Editing a minibinder against a Rhodococcus anti-sigma factor

The surface we are looking at is a largely helical face of an anti-sigma factor from Rhodococcus, where a stretch rich in acidic side chains lies beside a hydrophobic patch. A minibinder of 63 residues covers it.

The target sequence: MTRAITPEPNVDGDESAIELGVHADASQLSVTRAVAATLAAQEDFDIDSIADIRLAIDEACSRLIVRATPGARMVCRFVPSDTEIHVAVTTTTIDRAALDANGFGWHVLNALTDSVSTYQSEAADGVITTTIEFSKRKHGWDE

The starting binder: NSEEDKKEAMALLLELFIEAVERGDRAAIRELAKLYRIYVRNGGDFKDLLEKLRKFREIFRSQ

In the starting complex, the binder's first helix brings M10, L13, L14 and F17 to target F104. Its second helix sets Y36 beside the same residue and turns R26, R30, K34 and R37 toward the stretch from target D48 to D58. All the structures are computed, so read every effect on binding as a prediction, with no measurement behind it. Each variant is built on, and compared with, the best design so far, which we call the baseline.

1. K34E is predicted to be neutral. Binder K34 rests against target L55, and the shorter glutamate only grazes it. Elsewhere, binder R37 loses its salt bridge to target D58, while binder R41 gains one to target E59 and binder A33 meets target V108. These shifts may offset each other, which would explain why a charge reversal near an acidic surface costs so little. The baseline stays as it is.

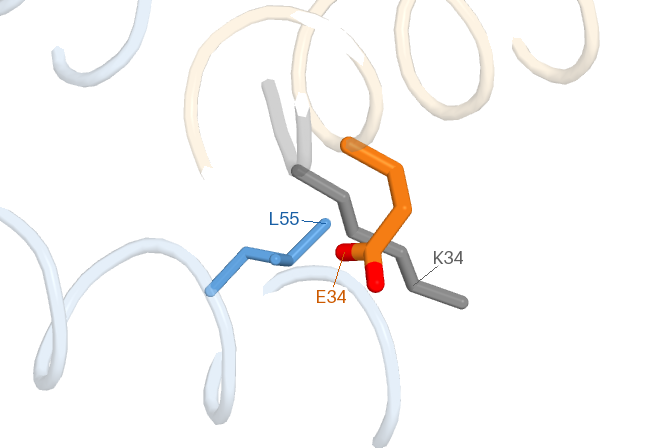
K34E beside target L55, with the old side chain in gray, the new one in orange and the target's residues in blue. Throughout, dashed lines are the polar contacts of just the one model drawn; the text counts only contacts that most of the models share.

2. F17Y is predicted to be strongly deleterious. Binder F17, on the first helix, nestles among target F104, H107, V108 and A111. Tyrosine adds only a hydroxyl, yet the variant can no longer be placed on the target with confidence. A plausible reading is that this mostly nonpolar site has neither room nor a hydrogen-bond partner for that group. We keep phenylalanine.

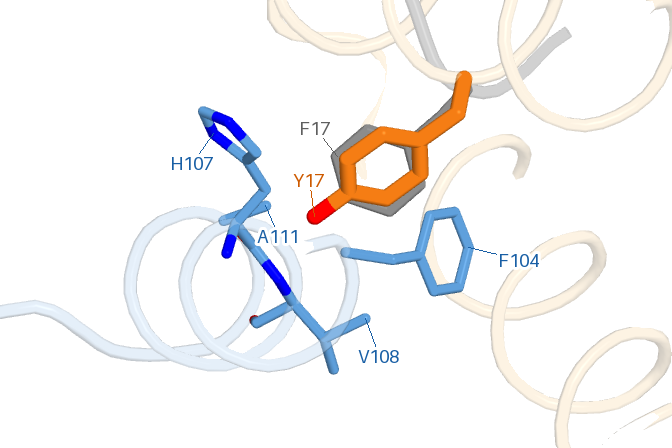
F17Y among target F104, H107, V108 and A111.

3. L13V ranks about level with the baseline. Leucine and valine both reach target F104 from the first helix, so the smaller hydrophobic side chain seems adequate. Binder L14 loses touch with target F104 and binder Y36 with target G105, while binder R30 and A33 pick up target L112 and V108, respectively. With no net gain, the edit is left behind.

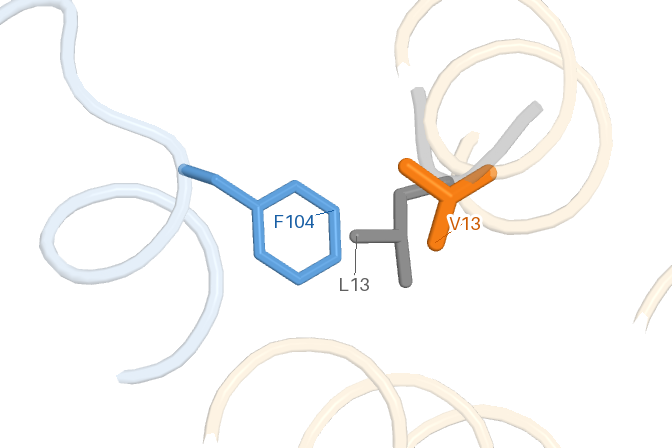
L13V next to target F104.

4. With R30K, predicted affinity is lower. Binder R30, on the second helix, forms salt bridges with target D48 and D52, lies against D48 and donates a hydrogen bond to its backbone. Lysine keeps the charge, but the binding mode becomes uncertain. Its single amino group probably cannot span the partners that arginine's broad guanidinium holds together. Arginine stays.

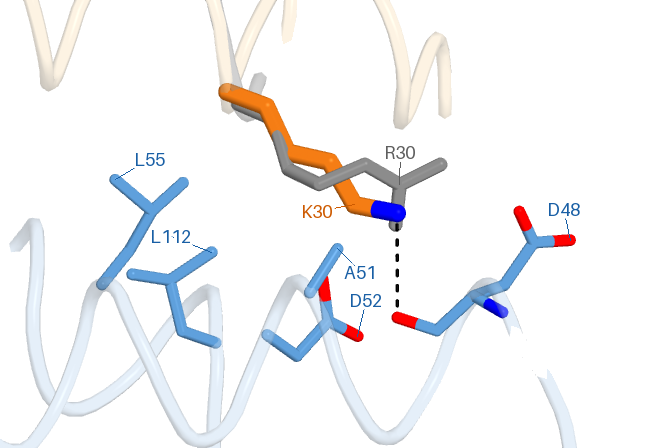
R30K with target D48, A51, D52, L55 and L112.

5. Y36L ranks far worse. On the second helix, the ring of binder Y36 lies against target F104 and G105, and the residue hydrogen-bonds to the G105 backbone. Leucine is shorter and has neither a flat ring nor a hydroxyl, and no reliable placement emerges for it. Being hydrophobic is apparently not enough here, and the baseline is unchanged.

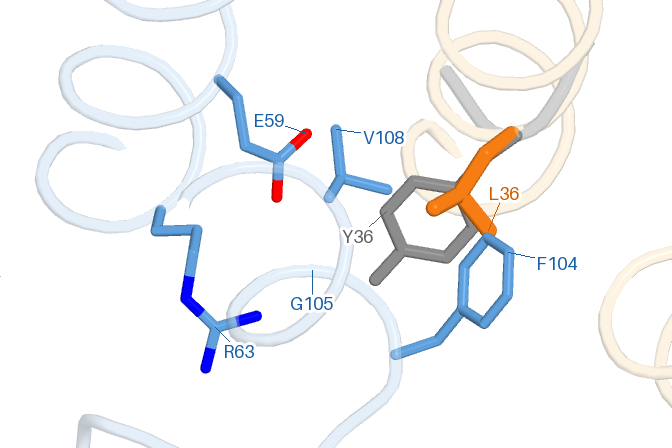
Y36L, with the variant laid onto the earlier design's pose, near target E59, R63, F104, G105 and V108.

6. R30M is predicted to be harmful. Methionine offers a long, flexible chain, but it cannot make the salt bridges that binder R30 forms with target D48 and D52, and the modelled complex is again uncertain. Taken with lysine, this suggests that neither charge alone nor a long chain alone replaces arginine, so we keep it.

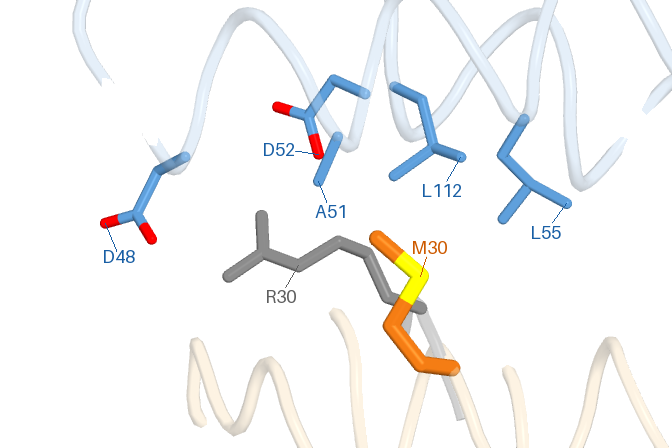
R30M with target D48, A51, D52, L55 and L112.

7. K6R is predicted to be beneficial. Neither lysine nor arginine at this early position in the first helix makes a lasting contact with the target. The differences appear on the binder's second helix: A33 meets target L112, and R41 forms a salt bridge with target D58 while also nearing the like charge of target R33. The contacts do not tell us how the edit brings this about. K6R enters the baseline.

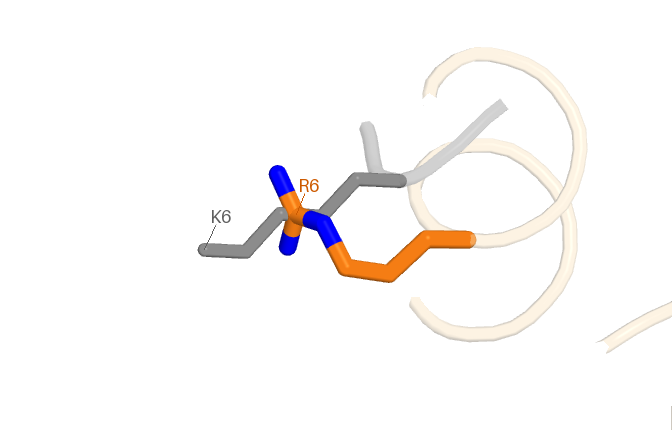
K6R, with no target residue close enough to be drawn.

8. R30L/Y36F is predicted to be very harmful. In the current baseline, binder R30 pairs with target D48 and D52, and binder Y36 lies against target E59, F104, G105 and V108. The edits remove the charge of one and the hydroxyl of the other, leaving no dependable pose. Since other replacements of R30 already rank worse, we cannot say what the hydroxyl is worth by itself. Neither edit is kept.

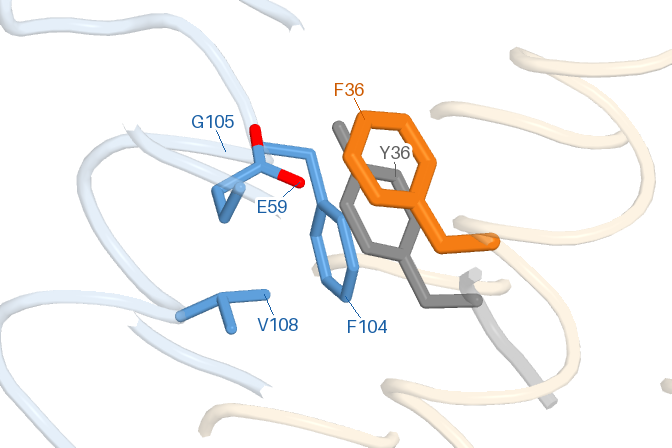
The Y36F edit with target E59, F104, G105 and V108.

9. For A33T/Y36A, predicted affinity is much lower. Binder A33 touches target L112, and threonine adds bulk there, while alanine at position 36 removes the entire ring that covers target F104 and its neighbors. The variant has no well-defined position on the target. Losing the ring is the likelier cause, given Y36L, but this pair does not separate the effects. We set it aside.

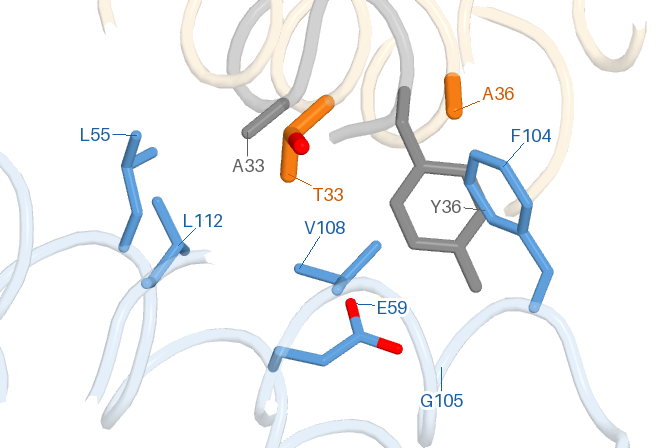
Y36A and A33T amid target L55, E59, F104, G105, V108 and L112.

10. F17T ranks far below the baseline. Threonine is small and partly polar, and could hardly fill the space that binder F17 occupies among target F104, H107, V108 and A111. Its complex cannot be modelled with confidence. Both a larger and a smaller hydroxyl-bearing residue now fare badly, suggesting a site suited to a nonpolar ring. F17 remains.

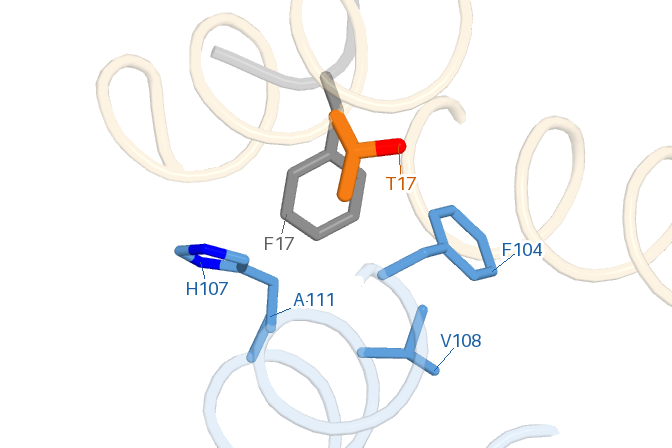
F17T among target F104, H107, V108 and A111.

11. L14E is predicted to be helpful. Like the leucine, the glutamate on the first helix touches target F104, presumably through its methylene groups, which could leave the carboxylate facing water. Binder R41 gains a salt bridge with target E59 and contact with target S62. Against that, binder R37 nears the positive target R33, and binder M10, A33 and Y36 loosen from target F104, L112 and V108, respectively. This mixed exchange offers no single explanation. L14E joins K6R in the baseline.

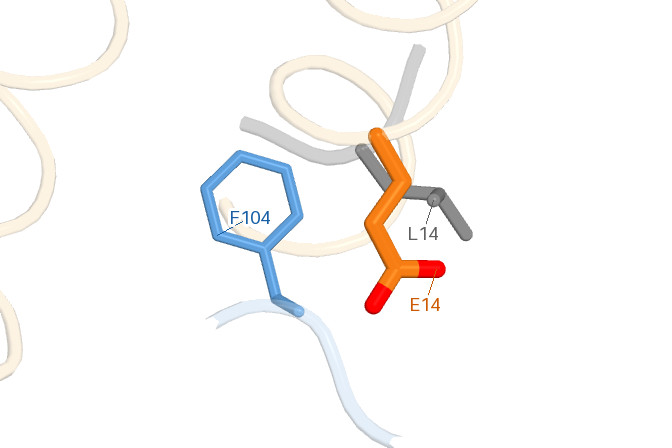
L14E next to target F104.

12. V21A/I29N ranks much worse. Binder V21 only brushes target A111, and the alanine brushes target H107 instead; asparagine at binder position 29 keeps the isoleucine's contact with A111. The whole binder shifts, however. Its I18 reaches target H107 and its R41 pairs with target D58, but R26 loses its salt bridge to target D52, and R30 loses its packing and backbone hydrogen bond with target D48. Removing hydrophobic bulk may unsettle how the helices sit, though neither edit is isolated. Both are dropped.

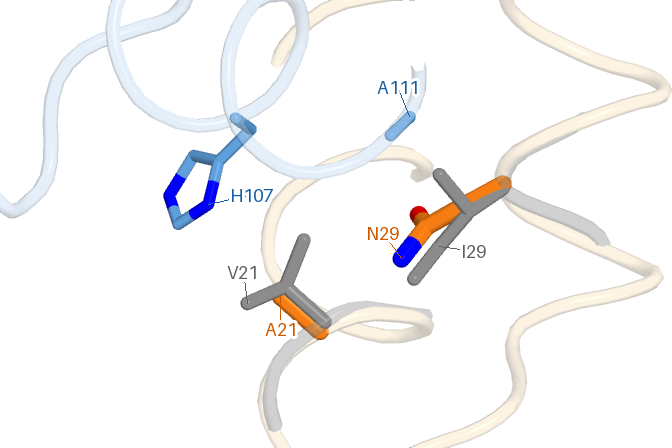
I29N and V21A near target H107 and A111, with the old binder laid onto the new pose.

13. M10V/R41K is predicted to be strongly deleterious. Binder M10 has only a glancing contact with target F104, and valine has no steady one. On the second helix, lysine preserves binder R41's salt bridge with target E59 and hydrogen-bonds to target S62, which the arginine rests against. Such modest changes do not account for so large a drop, and we cannot assign it to either edit. The baseline holds.

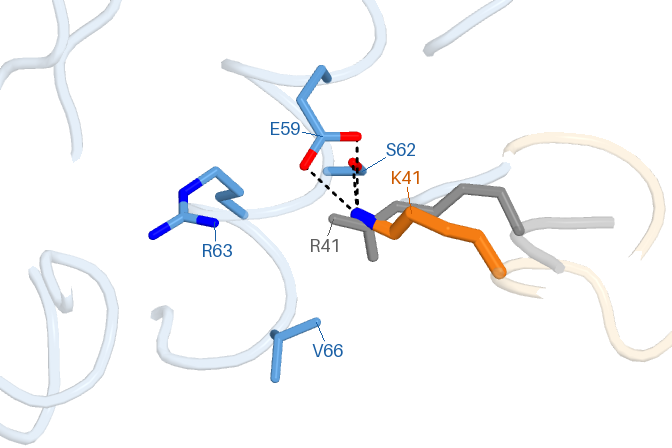
The R41K edit with target E59, S62, R63 and V66.

14. S62G is predicted to be harmless. This S62 is the binder's own, at the end of its third helix, and neither serine nor glycine there holds a contact with the target. Extra flexibility so near the terminus probably matters little. The edit is not carried forward.

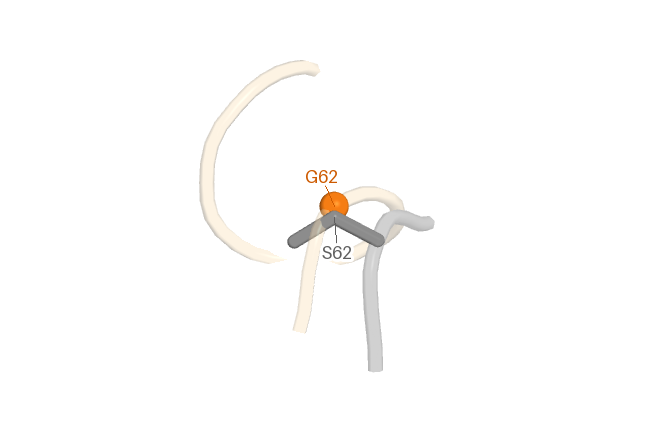
The binder's S62G edit, with no target residue near enough to be drawn.

15. F17Y, now on the K6R/L14E baseline, again gives a much lower predicted affinity. Binder F17 still sits among target F104, H107, V108 and A111, and tyrosine again leaves the pose unresolved. The apparent intolerance of a hydroxyl therefore persists despite the edits along the same helix. We retain phenylalanine.

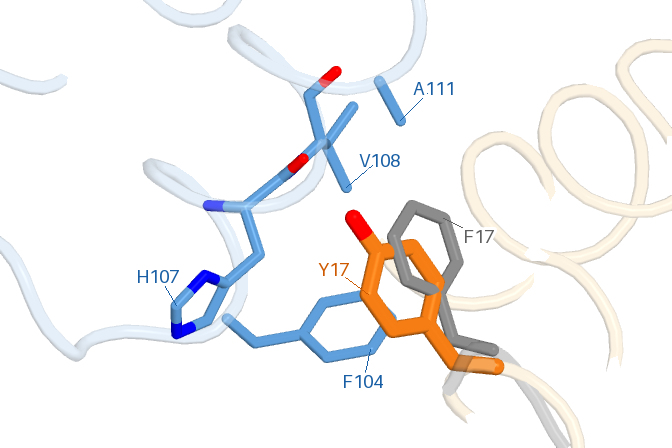
F17Y among target F104, H107, V108 and A111.

16. A33T/R37M ranks better. Binder A33 only skims target L55, V108 and L112, whereas threonine settles against L55 and V108. Binder R37 touches target D58 but lies near the like charge of target R33; methionine keeps the D58 contact, adds L55 and removes that likely repulsion. Binder Y36 also gains packing and a hydrogen bond with target E59, and binder R26 comes against target D48. Closer packing and charge relief could both contribute, so the credit belongs to the pair. The result also supports Y36A as the main problem in variant 9. Both edits enter the baseline.

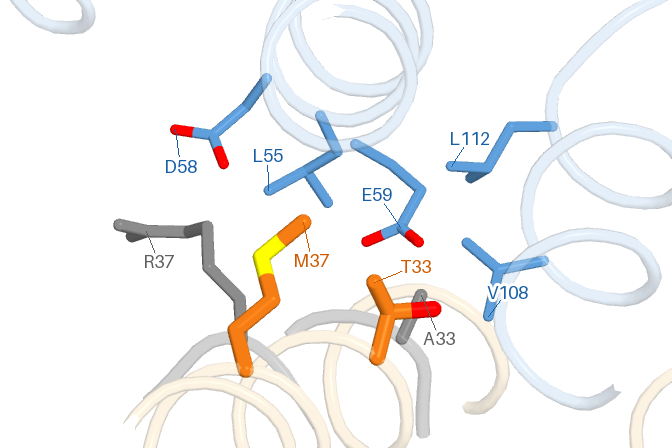
R37M and A33T with target L55, D58, E59, V108 and L112.

17. I29E is predicted to be highly deleterious. Binder I29, on the second helix, makes only light contact with target A111 and L112, yet glutamate leaves the binder without a trustworthy placement. A charge is probably costly beside these nonpolar residues, and isoleucine may also support the binder's own fold. Both ideas fit the poor result of the pair containing I29N. The edit is rejected.

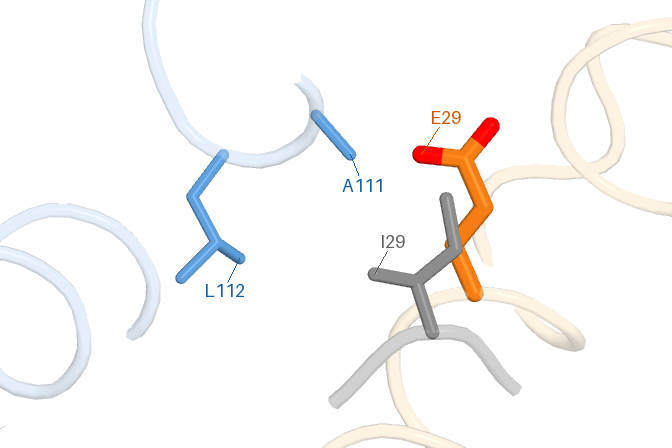
I29E near target A111 and L112.

The best design overall is variant 16, carrying K6R/L14E/A33T/R37M. It ranks far better than the start, and its interface is predicted with confidence.

Its sequence: NSEEDRKEAMALLEELFIEAVERGDRAAIRELTKLYMIYVRNGGDFKDLLEKLRKFREIFRSQ

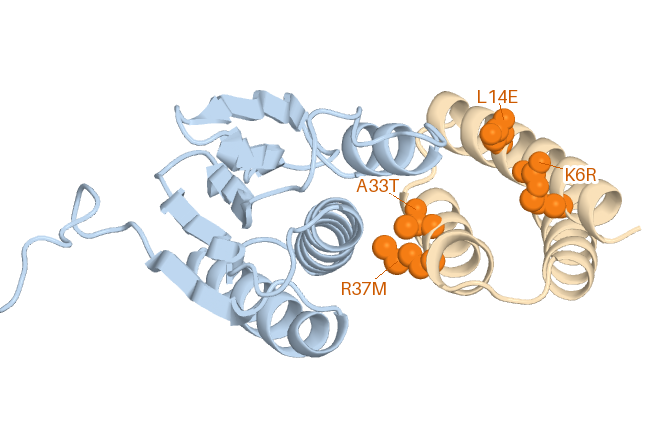
The whole final complex, with the target in pale blue, the binder in pale orange and the side chains that differ from the start as orange spheres.

So what does this target want from a binder? On the hydrophobic patch, the predictions favor phenylalanine at binder position 17, against target F104, H107, V108 and A111, and tyrosine at position 36, reaching from target F104 across to E59. The rim is more forgiving, accepting valine at binder position 13 and preferring glutamate to leucine at 14.

On the acidic stretch, they favor arginine at binder position 30 to hold target D48 and D52. In the best model, binder R26 also pairs with target D52 and binder R41 with target D58 and E59, although neither is edited alone. Between the two regions, the uncharged pair of binder T33 and M37 is favored over target L55. Arginine is also preferred at binder position 6, for reasons the contacts leave open.

Finally, the predictions argue against a hydroxyl-bearing residue at binder position 17, loss of the ring at 36, replacement of R30 even by lysine, and an acidic side chain at 29. They also disfavor the pairs V21A/I29N and M10V/R41K, a reminder that a position with little target contact is not necessarily free to change.